Side-chain edits in a minibinder against a winged helix protein

The target was a winged helix DNA-binding domain-containing protein from an unclassified Microbacterium.

Target sequence: MDPACLRSDAATLLTALTPGKKRRSTIRGILSTWDMVQVGMPSRETLEATAGALSAAKLITIDDDWRLSLTAEGARIRAIPSGWAGMRTLPSVIEKHLPPLATDPRVTLPAELYDSARADHLRPRRGTPRGLRWFLEWGQPSWRRNRDR

Starting binder, 70 residues: MSRSELLDALIAIIEAFDDDDDDDDARRFRAHKRLLIEMTKSARDNGLYDEFEELKQLAGHLFRRRYLGQ

Backbone model:
Amino acid sequence: MDPACLRSDAATLLTALTPGKKRRSTIRGILSTWDMVQVGMPSRETLEATAGALSAAKLITIDDDWRLSLTAEGARIRAIPSGWAGMRTLPSVIEKHLPPLATDPRVTLPAELYDSARADHLRPRRGTPRGLRWFLEWGQPSWRRNRDR
Amino acid sequence: MSRSELLDALIAIIEAFDDDDDDDDARRFRAHKRLLIEMTKSARDNGLYDEFEELKQLAGHLFRRRYLGQ
Repeated sequence: MDPACLRSDAATLLTALTPGKKRRSTIRGILSTWDMVQVGMPSRETLEATAGALSAAKLITIDDDWRLSLTAEGARIRAIPSGWAGMRTLPSVIEKHLPPLATDPRVTLPAELYDSARADHLRPRRGTPRGLRWFLEWGQPSWRRNRDR
Repeated sequence: MSRSELLDALIAIIEAFDDDDDDDDARRFRAHKRLLIEMTKSARDNGLYDEFEELKQLAGHLFRRRYLGQ
């Protein structure tokens, strides 16, 4: 992985973790928050590399069930951004405070765990709320509004 | 519609997509909605009207994921 991409993605991972003492984040929750922050989900390989790098830098811990927690130092860095300057700027602030990072090949995210979490994140909900289609088409060019079959 | 009114409309629309379920997925959705509403209000209050298109697209992304799996 490109070192600049690793550092940027690690800042996103740190942003996606639940803040607070004794709080543990699941891969499912991390995917959901990462997707909100970056308008896209990470690959399994990206999560693995960034989690390994943050763990090796002692900014997070990873338990046997792949729940992630902030260490004291991780929590300190996670808390540096102030105010609501926009969701997409929070990782860039955190990125500036990260130590040098390197991948850790001993850290392996099980494919089944990632795939299950991804499928759960993408599962359609029963019932489409009223007005959803109208809202999604609001501001799109007309050539992009295909009629349902 | 003025640019301030567009941000107000966006806030109202985002608020209208409620999800009262009490599972973890619903709680995360509501937290992300709240954050998005706060970002939109901040843009309005600071006169950052050029943020409208980006905020609208972010809301669309949230709802596509939540309701359509897209």

All structures and binding outcomes here were predicted from models of the complex, and none was measured.

In the first round, Phe63→Leu was predicted to make the binder hold the target more tightly. In the binder's third helix, both side chains rested against target Leu132 and Phe135. The patch evidently needed no aromatic ring here, and the smaller leucine may have fitted more easily. The edit was kept.

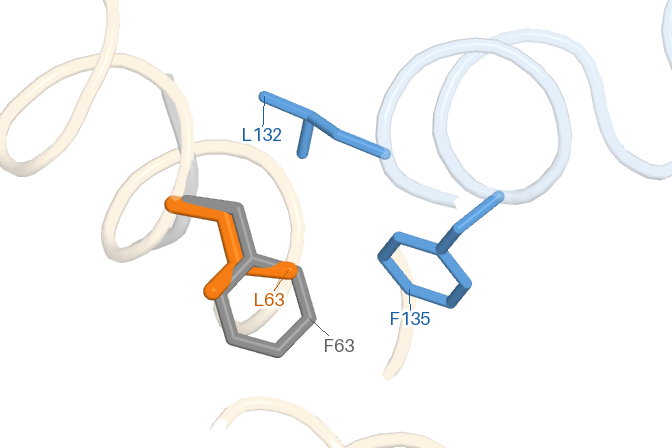
Phe63→Leu beside target Leu132 and Phe135, with the old side chain gray, the new one orange and target residues blue. Only one of the repeated predictions is pictured each time, with dashes for its possible hydrogen bonds; only those that persist from model to model count as bonds in the text.

For predicted binding, Phe17→Leu with Leu36→Phe was strongly detrimental. Phe17, in the loop after the binder's first helix, had lain against target Pro129, Gly131 and Leu132, while Leu36 in the second helix only grazed target Met36. The variant could not be placed reliably on the target and was dropped. Either the lost ring or the added bulk could have been responsible.

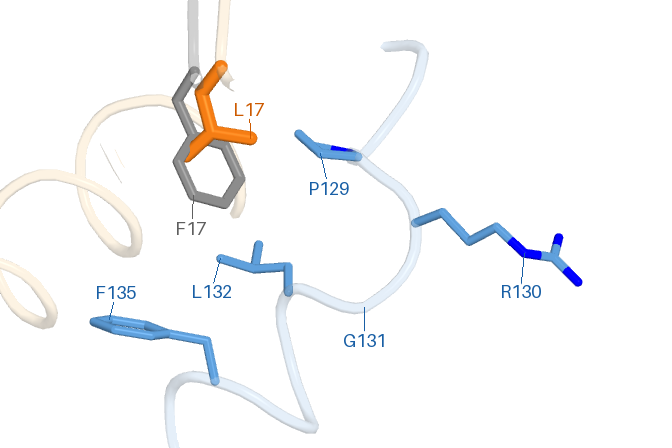
Phe17→Leu beside target Pro129, Gly131, Leu132 and Phe135.

Phe17→Met with Glu51→Asp seemed to hurt binding in the model. Methionine still reached target Pro129 and Leu132 but lost Gly131, while Asp51 in the third helix preserved the salt bridge to target Arg88. A flat ring may cover the exposed backbone of a glycine better than a flexible chain does, though the edits were not separated. Neither was kept.

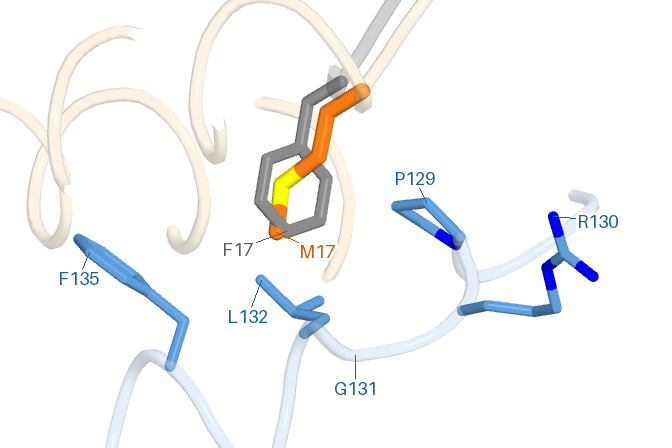
Phe17→Met beside target Pro129, Gly131, Leu132 and Phe135.

With Ile13→Glu and Arg28→Ser, the binder was predicted to bind far more loosely. Ile13 in the first helix had nestled against target Trp134, Phe135 and Trp138. Binder Arg28 in the second helix had touched target Gly29 and, despite their like charges, target Arg28. No dependable complex emerged, and the pair was discarded. Placing a carboxylate against aromatic side chains, at the cost of its hydration, was a plausible cause.

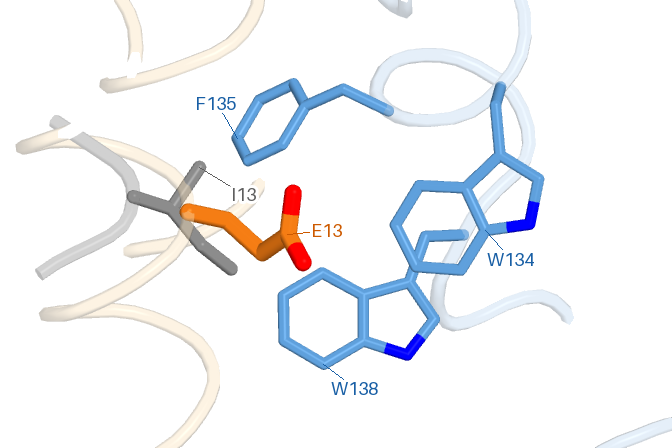
Ile13→Glu beside target Trp134, Phe135 and Trp138.

Tyr67→Ser, made alone, was highly detrimental to computed binding. Near the end of the third helix, the tyrosine had covered target Pro129 and Leu132, and with serine the binder's position became uncertain. Serine retains a hydroxyl but has no ring, so the broad nonpolar surface was probably what mattered. Tyrosine stayed.

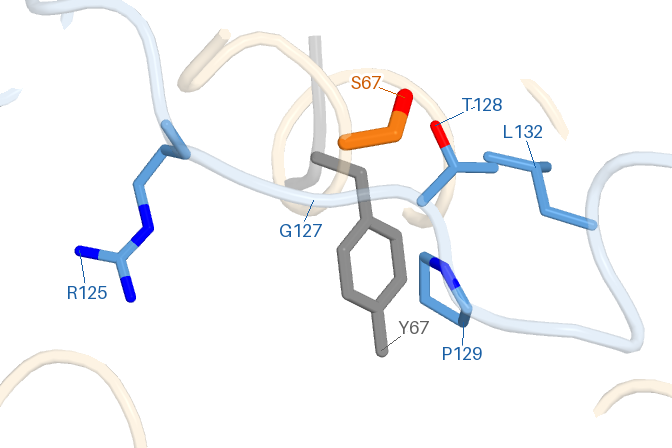
Tyr67→Ser beside target Arg125, Pro129 and Leu132.

Together, Ile13→Leu, Leu35→Phe and Glu54→Asp appeared to weaken modelled binding. Leu13 met the same aromatic residues as isoleucine had. Phe35 in the second helix exchanged target Met36 for Gly86 and Met87, and the shortened Asp54 in the third helix kept its salt bridge to target Arg88 but no longer lay along it. Binder Lys56 also lost target Phe135. These small losses of fit may have added up, and the set was rejected.

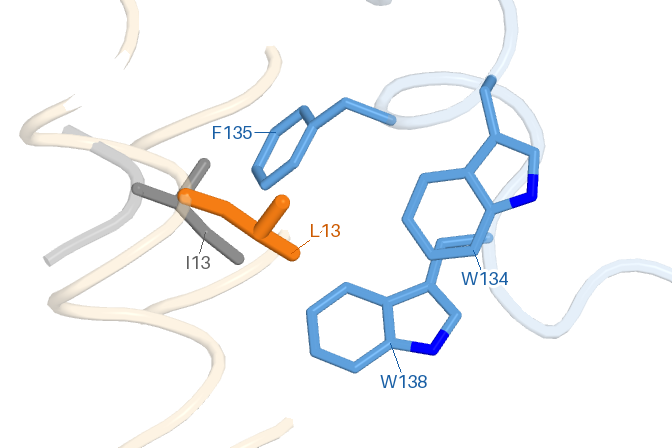
Ile13→Leu beside target Trp134, Phe135 and Trp138.

A binder carrying Leu58→Ile and Arg66→Glu was predicted to bind much like the best design so far. Both sites lay in the third helix. Glu66 replaced a like-charge encounter with target Arg125 by salt bridges to Arg125 and Arg126, and made a backbone hydrogen bond with Arg125. Ile58, however, only brushed target Met36, where leucine had made firm contact. The effects may have cancelled, or the exposed salt bridges may have been worth little. Neither edit was adopted.

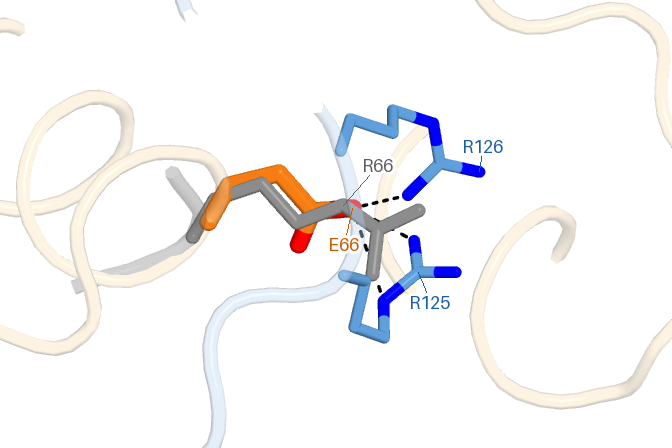
Arg66→Glu beside target Arg125 and Arg126.

For predicted binding, Glu51→Lys with Leu58→Tyr was neutral. Lys51 gave up the salt bridge to target Arg88, and binder Glu54 lost its hold on that arginine too. Tyr58 lay against target Val39 and Met87 in place of Met36. Unless the new packing made up for them, the salt bridges to Arg88 apparently contributed little. The pair was not carried forward.

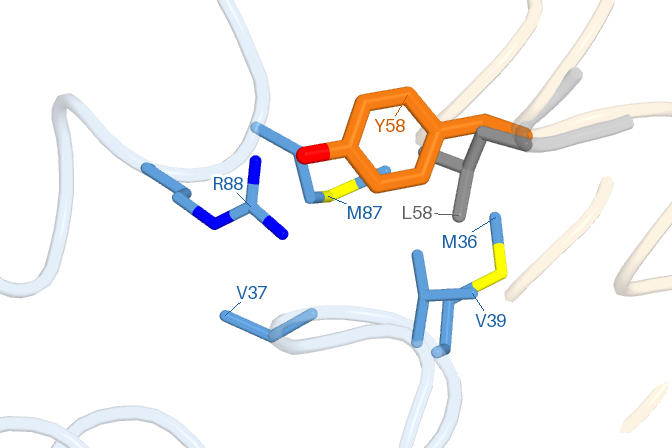
Leu58→Tyr beside target Met36, Val39, Met87 and Arg88.

Glu51→Gly with Arg65→Ile looked very damaging to modelled binding. Arg65 in the third helix had formed a salt bridge with target Asp35 and stretched along His121 and Leu122, a combination of charge and reach that isoleucine lacks. The variant had no trustworthy placement and was dropped. Since the Glu51 salt bridge had already appeared dispensable, losing Arg65 was a likely cause, although glycine could also have destabilized the helix.

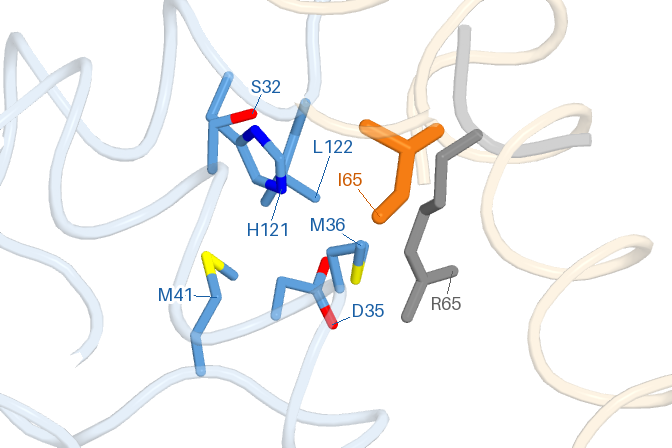
Arg65→Ile beside target Asp35, His121 and Leu122.

With Ala31→Arg and Arg66→His, the binder was predicted to bind much more tightly. Arg31 in the second helix just reached target Thr33, where alanine had made no lasting contact. His66 stayed against target Arg125 without the like-charge repulsion, and Asp23 in the binder's loop gained a salt bridge to that arginine. Relief of repulsion may have helped, but the earlier Glu66 variant had removed it without a net gain, so the credit could not be assigned. Both edits were kept.

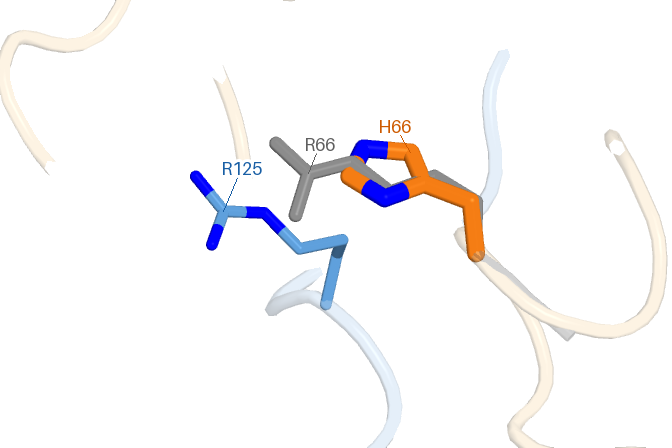
Arg66→His beside target Arg125.

Asp23→Met with Ala59→Ile was strongly detrimental to predicted binding. Methionine could not supply the newly gained salt bridge to target Arg125. Ala59 in the third helix had sat directly against target Phe135, where a branched side chain may have had no room. The model found no convincing arrangement for the complex, and both edits were discarded.

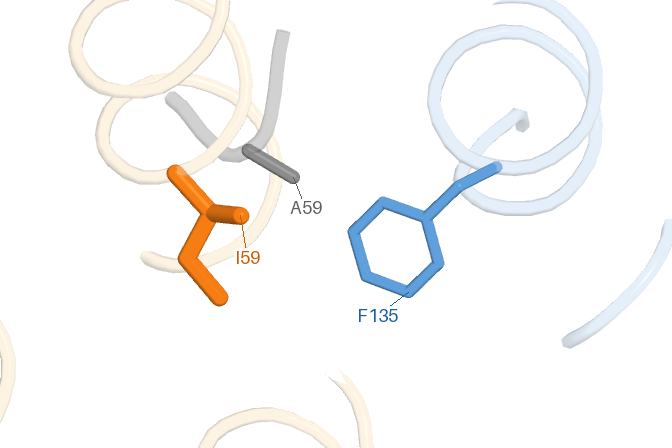
Ala59→Ile beside target Phe135.

Ala59→Val with His66→Arg seemed to hurt computed binding badly. Val59 still touched target Phe135, but binder Phe17 lost that residue and binder Leu58 lost target Met36, as though the valine had wedged the surfaces apart. Arg66 brought a positive charge back beside target Arg125, and the salt bridge from binder Asp23 disappeared. Crowding and repulsion could both have contributed, so Ala59 and His66 remained.

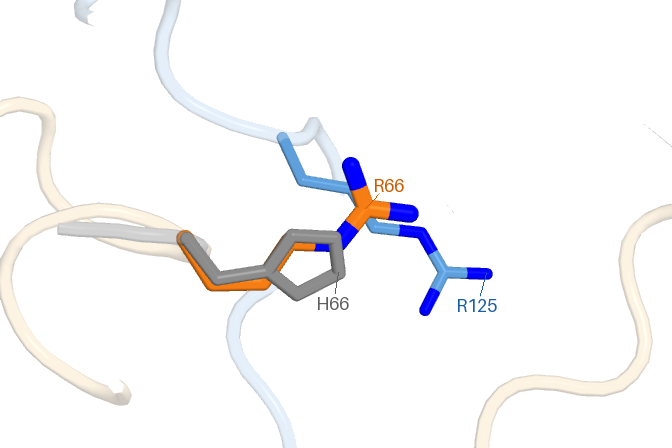
His66→Arg beside target Arg125.

A binder with Leu36→Gln, Leu58→Met and Gly60→Val was predicted to bind far more loosely. Leu36 and Leu58 had both been next to target Met36, and Gly60 in the third helix had skimmed target Phe135 and Leu136. Glutamine brought a polar amide to a nonpolar spot, but without a reliable model of the complex the contacts could not single out a cause. The set was dropped.

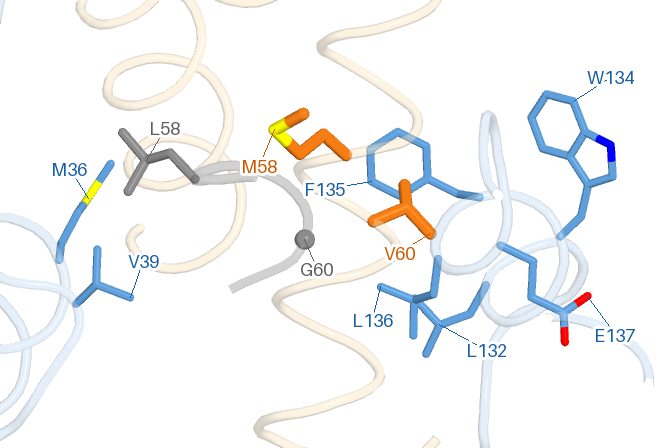
Leu58→Met and Gly60→Val, laid onto the earlier design's pose, near target Met36, Val39, Phe135 and Leu136.

For modelled binding, Asp25→Gln with Arg64→Thr was detrimental. Early in the second helix, Gln25 traded a salt bridge with target Arg28 for hydrogen bonds to target Arg125 and the backbone of Arg123. In the third helix, the short Thr64 scarcely reached target Leu136, against which arginine had rested. The new hydrogen bonds apparently did not repay the lost charge pairing and packing, and neither edit was kept.

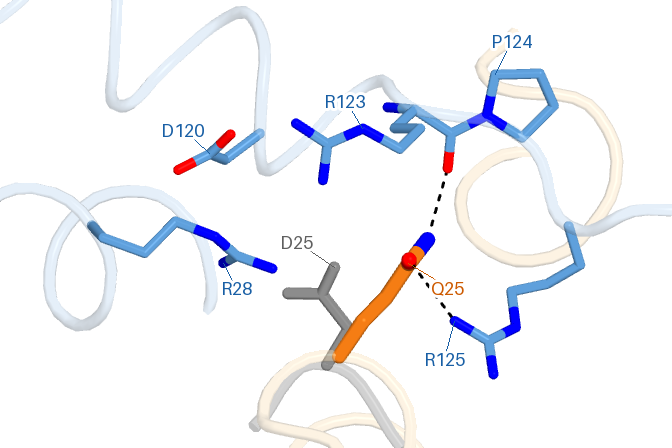
Asp25→Gln beside target Arg28, Arg123 and Arg125.

Leu58→Met with Gly60→Ile appeared to help predicted binding. Met58 lay against target Arg88 instead of Met36, while Ile60 settled against target Phe135, Leu136 and Gly139, plausibly filling space that glycine had left empty. Binder Ser42 also gained a hydrogen bond to the backbone of target Trp84. Both edits were kept. With Met58 and a branched residue at 60 tolerated here, Gln36 became the main suspect in the earlier Met58 variant, though Val60 was not cleared.

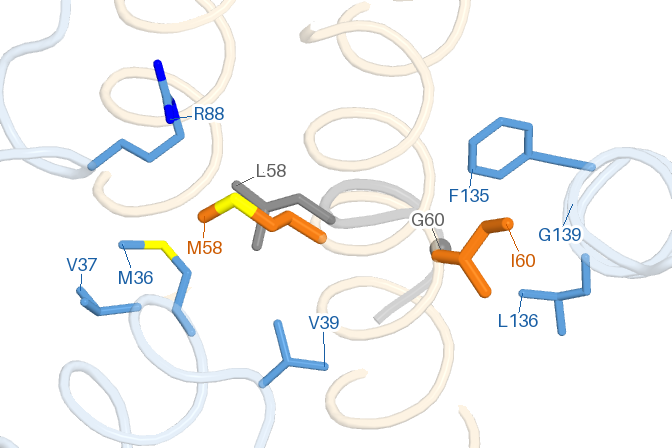
Leu58→Met and Gly60→Ile near target Met36, Arg88, Phe135, Leu136 and Gly139.

With His32→Asp, Leu35→Ile and Glu54→Gln, the binder was predicted to bind more tightly. In the second helix, Asp32 accepted hydrogen bonds from target Ser32 and Thr33, where histidine had bonded only to Thr33, and Ile35 kept the contact with target Met36. Gln54 still lay along target Arg88 without a salt bridge. Binder Arg31 gained hydrogen bonds to target Thr33 and the backbone of Ala16, and binder Leu36 closed on target Met36. A better seated second helix was a reasonable explanation, and all three edits were kept.

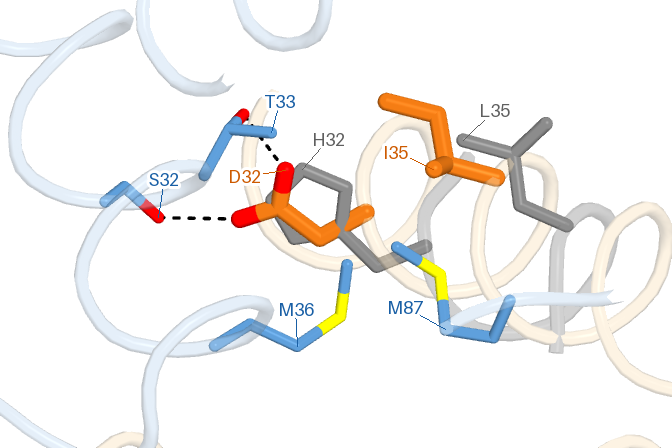
His32→Asp and Leu35→Ile beside target Ser32, Thr33, Met36 and Met87.

Met58→Ala with Leu62→Tyr was detrimental to computed binding. In the best design so far, Met58 had come to span target Met36, Val37, Val39 and Met87, and alanine reached only Met87. Tyr62, a turn further along the helix, touched target Met36 as leucine had. The uncovered nonpolar surface probably accounted for the loss, and the pair was rejected.

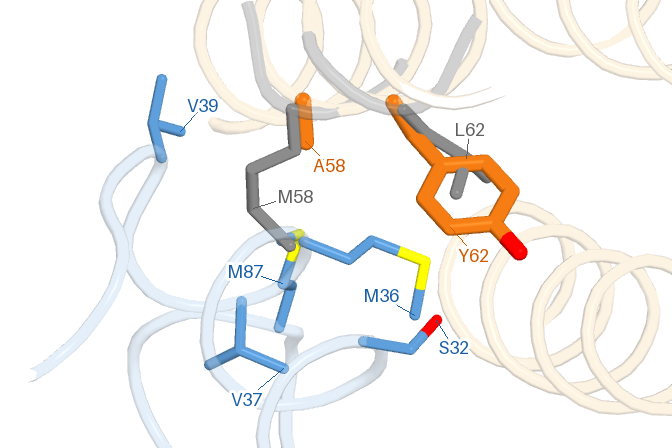
Met58→Ala and Leu62→Tyr beside target Met36, Val37, Val39 and Met87.

Ile13→Val with Tyr67→Trp seemed to leave predicted binding about unchanged. Val13 kept target Phe135 but lost Trp134 and Trp138. Trp67 reproduced the tyrosine's contacts with target Arg125, Pro129 and Leu132, including the backbone hydrogen bond to Arg125. Either large ring apparently served at 67, and the tryptophan contacts of Ile13 were either minor or compensated. Neither edit was adopted.

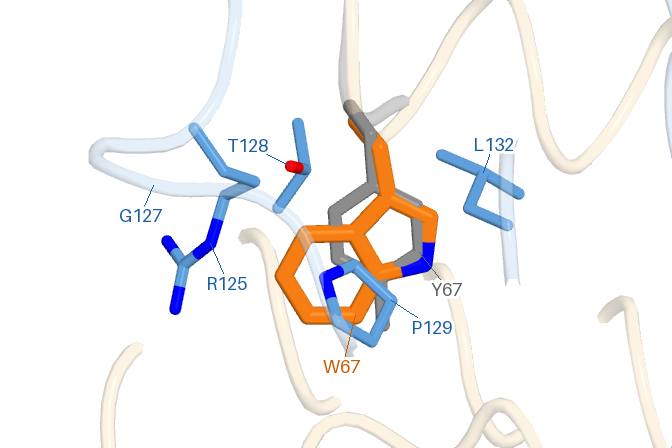
Tyr67→Trp beside target Arg125, Pro129 and Leu132.

The best design overall carried Ala31→Arg, His32→Asp, Leu35→Ile, Glu54→Gln, Leu58→Met, Gly60→Ile, Phe63→Leu and Arg66→His. It had a confidently modelled interface and was predicted to bind far better than the starting binder.

Final sequence: MSRSELLDALIAIIEAFDDDDDDDDARRFRRDKRILIEMTKSARDNGLYDEFEQLKQMAIHLLRRHYLGQ

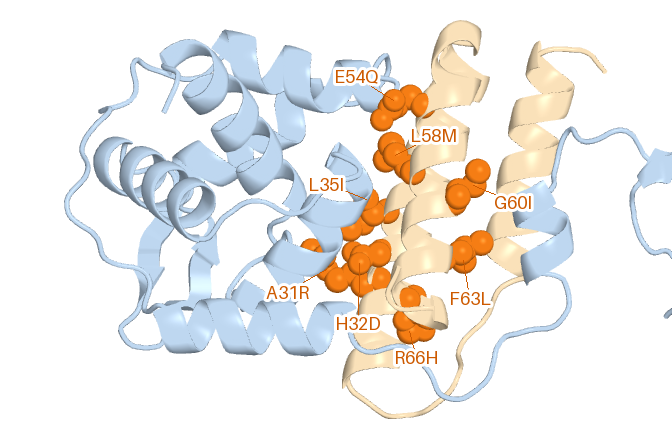
The whole final complex, with the target pale blue, the binder pale orange and the side chains that differ from the start as orange spheres.

The predictions favored close nonpolar cover of two target surfaces. Against the stretch from target Pro129 to Trp138, the binder did best with an aliphatic residue at 13, phenylalanine at 17, a small alanine at 59, isoleucine at 60, leucine at 63 and a large aromatic ring at 67. Around target Met36, Val39 and Met87, it used aliphatic residues at 35, 36 and 62 and a sizeable side chain, best methionine, at 58. Only the preferences at 63 and 67 rested on edits made alone.

Among the polar contacts, the predictions favored binder Arg31 and Asp32 facing target Ser32 and Thr33, binder Arg65 paired with target Asp35, and a long side chain at 64 against target Leu136. Target Arg28, Arg123 and Arg125 were met by aspartates at binder positions 19, 21, 23 and 25, with histidine at 66, whereas salt bridges to target Arg88 seemed optional. The models argued against a charge at 13, extra bulk at 59, a return to arginine at 66, removal of the ring at 17 or 67 and, less certainly, a polar residue at 36.